The target is a membrane protein from Yersiniaceae, possibly a single domain of it.

Target sequence: MPFFYLQIRKNHLTLKNLDSQKVVSGTANFSTERLLIGEFFIAEACLYPLVSQVLPGFINQLKRRCLRTHILIHAQEMLEGGVSQVEQRIMREFTVPSFPKGYHSLYAAPQTLSDDAVKRIILMGSETLLTAADLKI

Starting nanobody, numbered sequentially along the chain: QVQLQESGGGLVQPGGSLRLSCAASGFTSSDSITSWVRQAPGEGREWVSSIITEDGSTYYADSVKGRFTIARDNVKNTLYLLMDSLKSDDTAVYYCARKDLPRGRLSWGQGTQVTVSS

All structures here are model-generated, and the effects on binding are predicted from them rather than measured.

Q: What does Pro102Glu, in the nanobody's CDR3, do?

A: By the model, it makes binding more likely. Proline only grazes the target's Gly102 and Tyr103, and glutamate has equally little contact with target Arg68 and Tyr103. Next door, binder Leu101 gains a backbone hydrogen bond to Tyr103, so removing the rigid proline may let the loop settle, although binder Glu54 loses its salt bridge to Arg68. Glu102 is carried forward.

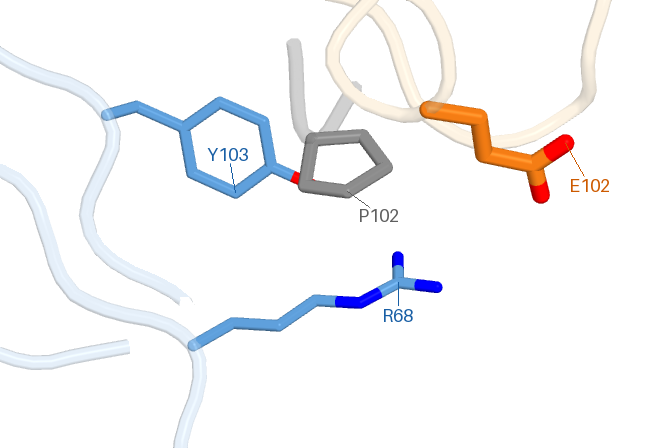
Pro102Glu near target Arg68 and Tyr103, with the old binder laid onto the new pose, the old side chain gray, the new one orange and target residues blue. Only one of the repeated predictions is pictured each time, with dashes for its possible hydrogen bonds; the text goes by what most predictions agree on, which may be fewer bonds.

Q: How about Asp31Arg in CDR1 with Ser50Ile in CDR2?

A: This design is far less likely to bind, and the model cannot place it reliably. Asp31 had formed a salt bridge with the target's Arg68, while Ser50 rested against target Leu123. Charge repulsion and crowding are both plausible, but the pair doesn't separate them.

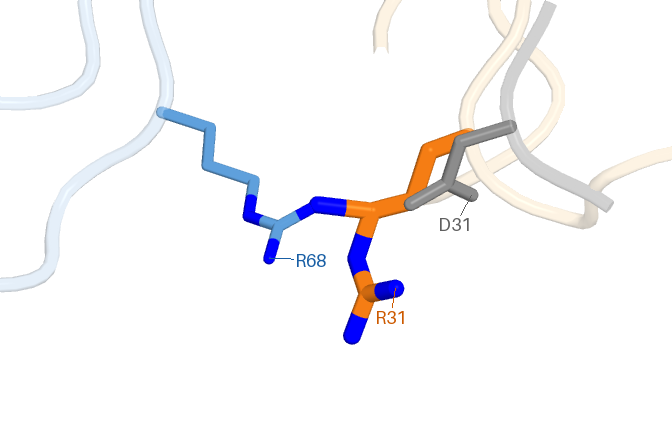
Asp31Arg with target Arg68.

Q: What happens with Ser35Phe in CDR1?

A: The predicted chance of binding falls. Serine's hydrogen bond to the backbone of target Leu123 gives way to a ring lying against Met124. The added packing apparently doesn't repay the lost polar contact.

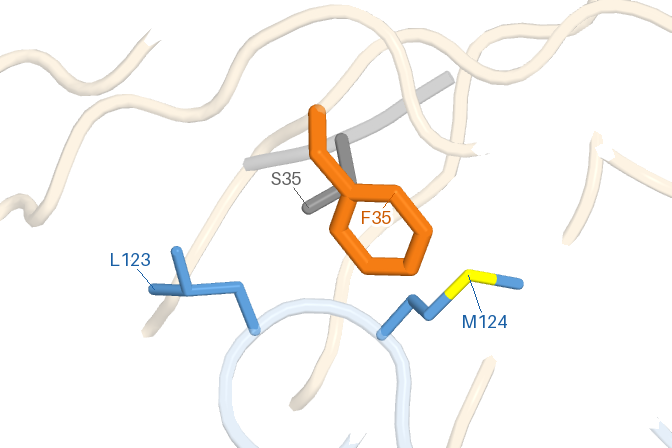
Ser35Phe with target Leu123 and Met124.

Q: And Ser50Leu alone?

A: Binding becomes much less likely in the model, which finds no dependable pose. Serine already sits against the target's Leu123, so there is probably too little room for a larger hydrophobic side chain. That would also fit the isoleucine result.

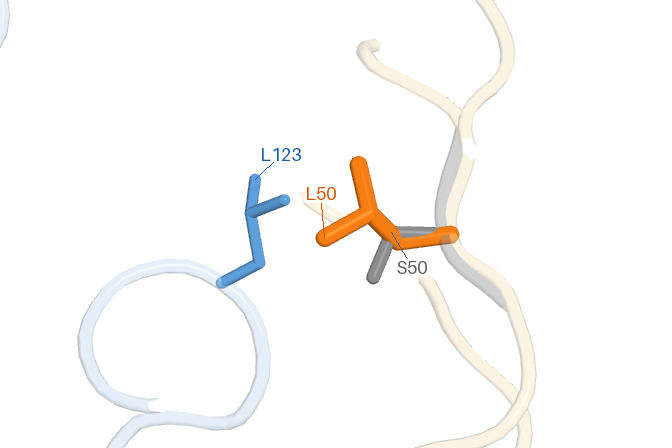
Ser50Leu beside target Leu123, with the variant laid onto the earlier design's pose.

Q: What comes of pairing Asp31Glu with Lys99Gln in CDR3?

A: The model rates this design more likely to bind. Glu31 keeps the salt bridge to target Arg68. Where Lys99 only brushed the target, Gln99 lies against its Tyr103 and hydrogen-bonds to the backbone of Ile122 and Leu123. A neutral amide is a natural partner for exposed backbone near a helix end, though this design alone can't assign the credit. Both substitutions are kept.

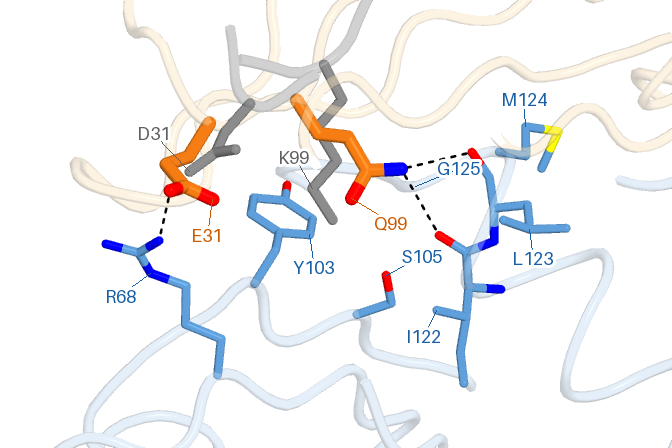
Lys99Gln and Asp31Glu with target residues including Arg68, Tyr103, Ile122 and Leu123.

Q: How do Ile33Leu and Ser35Lys, both in CDR1, fare?

A: They leave the nanobody far less likely to bind, by the model. Ile33 touched the target's His70 and Leu123, but leucine reaches only Leu123. Lysine moves position 35's hydrogen bond from the target backbone at Leu123 to Met124, and binder Gln99 loses its bonds to that stretch. The pair seems to disturb a closely fitted polar network.

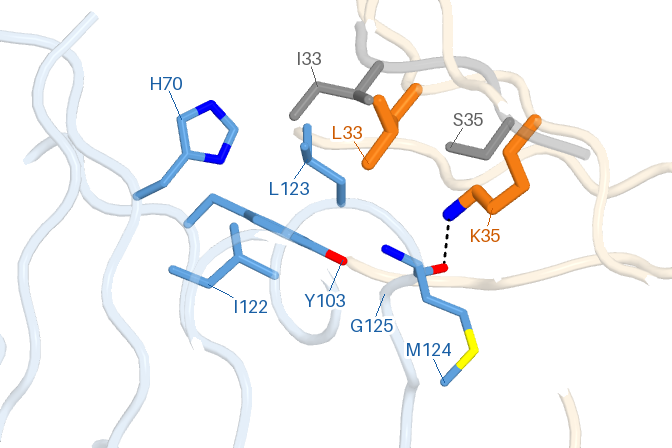
Ile33Leu and Ser35Lys with target residues including His70, Leu123 and Met124.

Q: What about Glu54Tyr in CDR2 with Leu106Phe in CDR3?

A: Binding is predicted to be more likely. Tyr54 meets the target's Met1, as glutamate did. Phe106 covers the same target patch as leucine, Tyr103 and Gly125 through Glu127, but drops a backbone hydrogen bond to Glu127. Binder Ser50 gains a hydrogen bond to the target's Leu123 backbone, and Gln99 now reaches Gly125. The rings may fill these surfaces better, and the pair joins the best design so far.

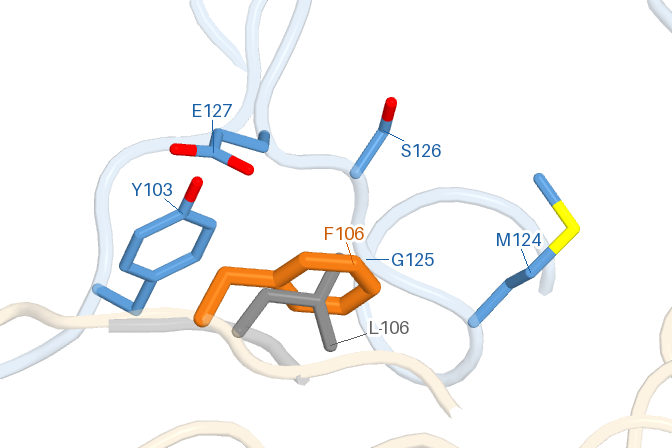
Leu106Phe with target Tyr103 and Met124 through Glu127.

Q: What if Gln99Lys restores the original residue?

A: The design is less likely to bind, according to the model. Lysine hydrogen-bonds to the target's His104 backbone and Ser105, giving up glutamine's bonds to Ile122 and Leu123 and its packing against Tyr103 and Gly125. This isolates position 99 and suggests that glutamine's contacts are the more valuable set.

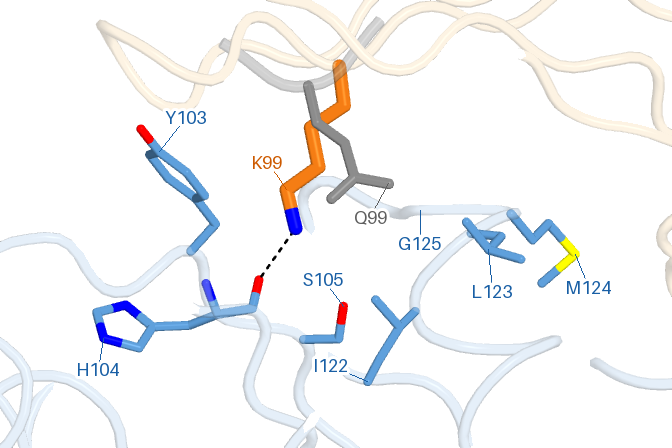
Gln99Lys with target residues including His104, Ser105, Ile122 and Leu123.

Q: Where do Glu31Asp and Gln99Tyr lead?

A: They lead to a large drop in the modelled likelihood of binding. Asp31 still pairs with target Arg68. Tyr99 keeps contact with target Tyr103 but loses the hydrogen bonds to the helix, and binder Phe106 comes away from Ser126 and Glu127. Bulk at position 99 is the likelier cause.

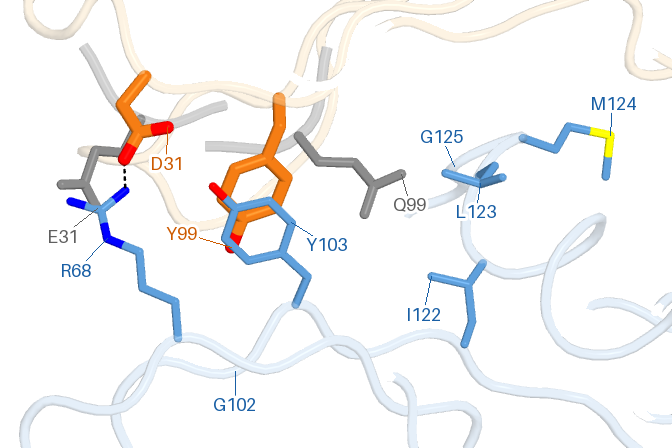
Gln99Tyr and Glu31Asp with target residues including Arg68, Tyr103, Ile122 and Leu123.

Q: What is the effect of Ile33Tyr with Phe106His?

A: The model finds binding far less likely. Tyr33 adds a hydrogen bond to the target's Ile122 backbone, and His106 bonds to target Gly125 and Glu127 while losing its packing against Tyr103 and Ser126. Binder Gln99 also loses its bonds to Ile122 and Leu123, so new hydrogen bonds may come at the expense of better ones.

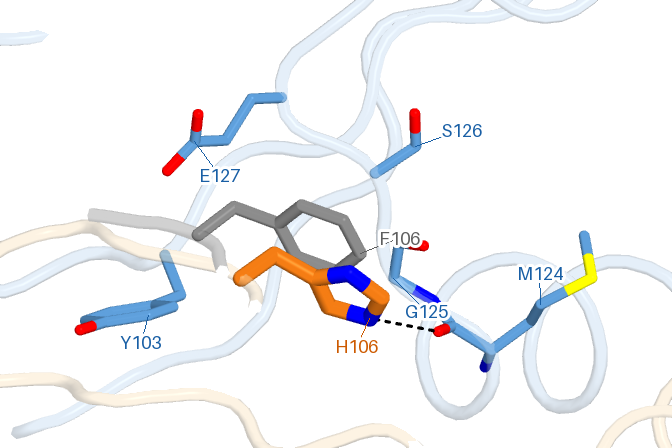
Phe106His with target Tyr103 and Met124 through Glu127.

Q: How does CDR3 take Gln99Phe with Phe106Pro?

A: The predicted chance of binding drops steeply. Phe99 touches the target's Tyr103, but its side chain cannot replace glutamine's hydrogen bonds. Pro106 holds on to target Ser126 and Glu127 but no longer reaches Tyr103 or Gly125. Either loss could contribute.

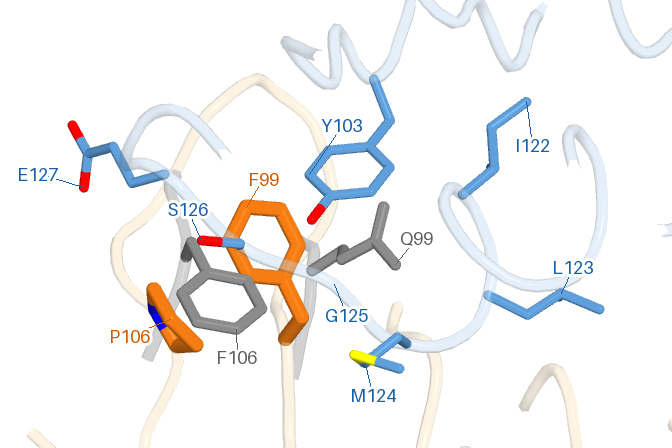
Gln99Phe and Phe106Pro with target Tyr103 and Ile122 through Glu127.

Q: And Tyr54Phe with Phe106Leu?

A: By the model, this pair is less likely to bind. Both positions keep their target partners, so their own contacts don't explain it. Elsewhere, binder Arg45 and Ser50 lose hydrogen bonds to target Ser126 and Leu123, respectively, hinting at a shift in fit.

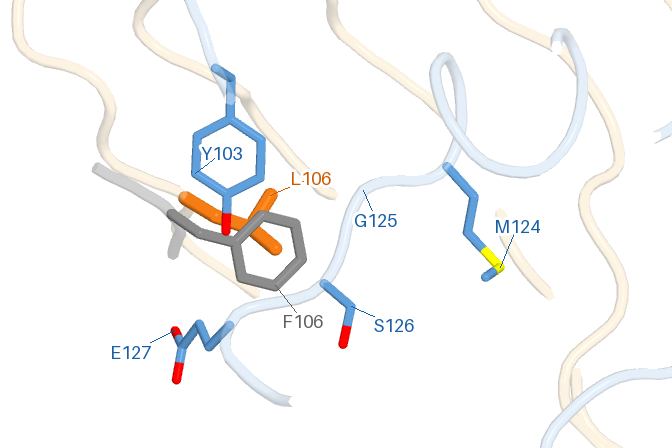
Phe106Leu with target Tyr103 and Met124 through Glu127.

Q: What do Ser35Gly and, in CDR3, Leu101Phe do together?

A: They make binding much less likely in the model. Glycine has no hydroxyl to bond with the target's Leu123 backbone. Leu101 had nestled against target His70 and Gly102, with a backbone-to-backbone hydrogen bond to the latter, whereas phenylalanine meets Tyr103 instead. Each substitution may remove an anchor.

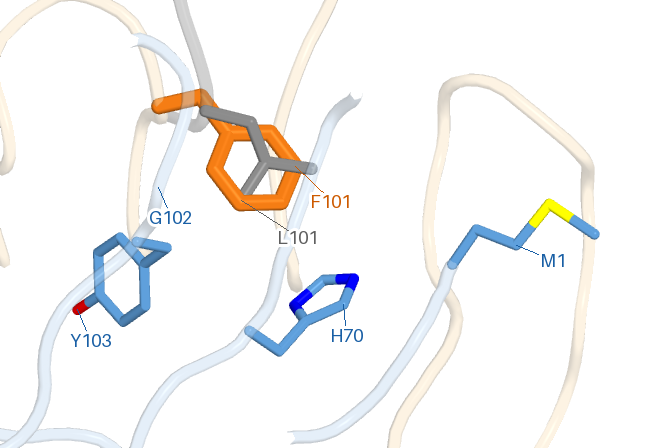
Leu101Phe with target Met1, His70, Gly102 and Tyr103.

Q: What does Tyr54Asp do on its own?

A: The design is predicted to be far less likely to bind. Aspartate hardly reaches the target's Met1, where tyrosine rested. Binder Glu31 also loses its salt bridge to Arg68, and Gln99 its bond to Leu123. A short, charged side chain may sit poorly beside methionine and unsettle its surroundings.

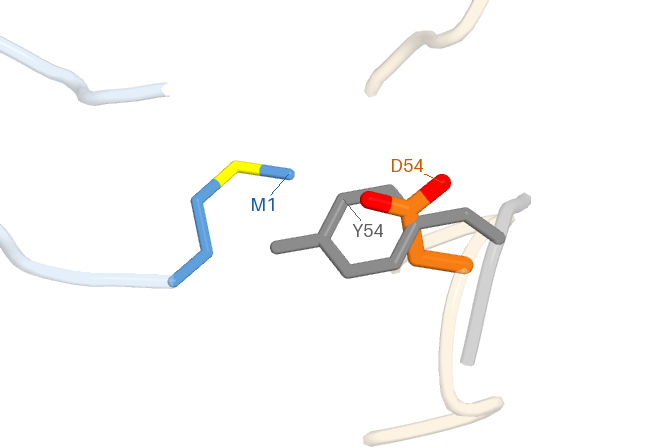
Tyr54Asp with target Met1.

Q: How about Glu31Tyr with Arg105Asp in CDR3?

A: The modelled likelihood of binding is about the same. Tyr31 trades the salt bridge for packing against both Met1 and Arg68 of the target, while position 105 only skims target Tyr103 with either charge. The salt bridge appears replaceable here, but neither substitution is kept.

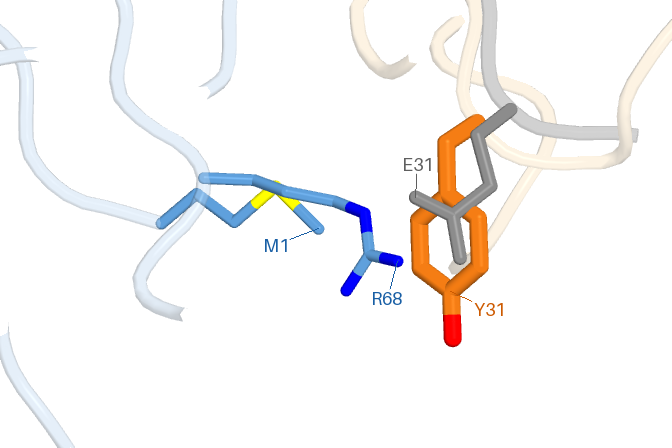
Glu31Tyr with target Met1 and Arg68.

Q: What results from Glu31Asp with Tyr54Ser?

A: By the model, it is about as likely to bind as the best design so far. Asp31 preserves the salt bridge to target Arg68. Ser54 makes no lasting contact, but binder Leu101 gains a backbone hydrogen bond to Arg68, which may compensate. A ring at 54 thus seems dispensable in this setting. The pair is not carried forward.

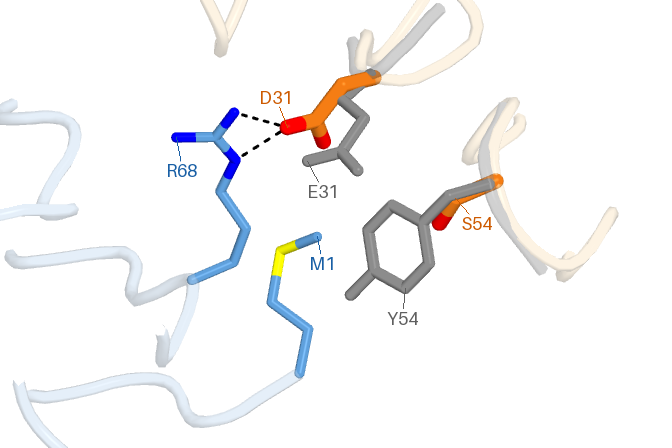
Glu31Asp and Tyr54Ser with target Met1 and Arg68.

The best design overall carries Asp31Glu, Glu54Tyr, Lys99Gln, Pro102Glu and Leu106Phe. The model is confident in its interface and rates it far more likely to bind than the starting nanobody.

Final sequence: QVQLQESGGGLVQPGGSLRLSCAASGFTSSESITSWVRQAPGEGREWVSSIITYDGSTYYADSVKGRFTIARDNVKNTLYLLMDSLKSDDTAVYYCARQDLERGRFSWGQGTQVTVSS

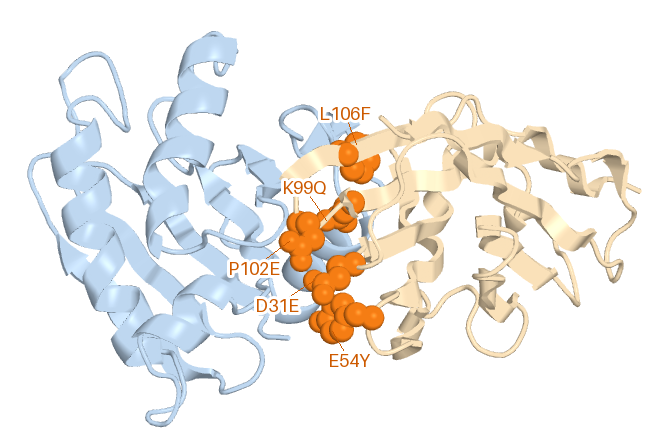
The whole final complex, with the target pale blue, the binder pale orange and side chains that differ from the start as orange spheres.

The predictions favor a binder fitted closely around the target's helix end at Ile122 to Met124. Glutamine at 99 and small serines at 35 and 50 hydrogen-bond to its backbone, while binder Ile33, Val37, Trp47 and Tyr59 supply packing. Framework residues Glu43, Arg45 and Glu46, never varied here, hold target Lys136.

Around that core, the favored combination has Phe106 across target Tyr103 and the Gly125 to Glu127 loop, Leu101 against target His70, and Glu102, which ends up paired with target Lys101. The edge is more tolerant: in the pairs tried, position 31 accepts either acid or tyrosine, and 54 accepts tyrosine or serine. The predictions argue against bulky residues at 35 and 50, lysine or aromatic rings at 99, and aspartate at 54.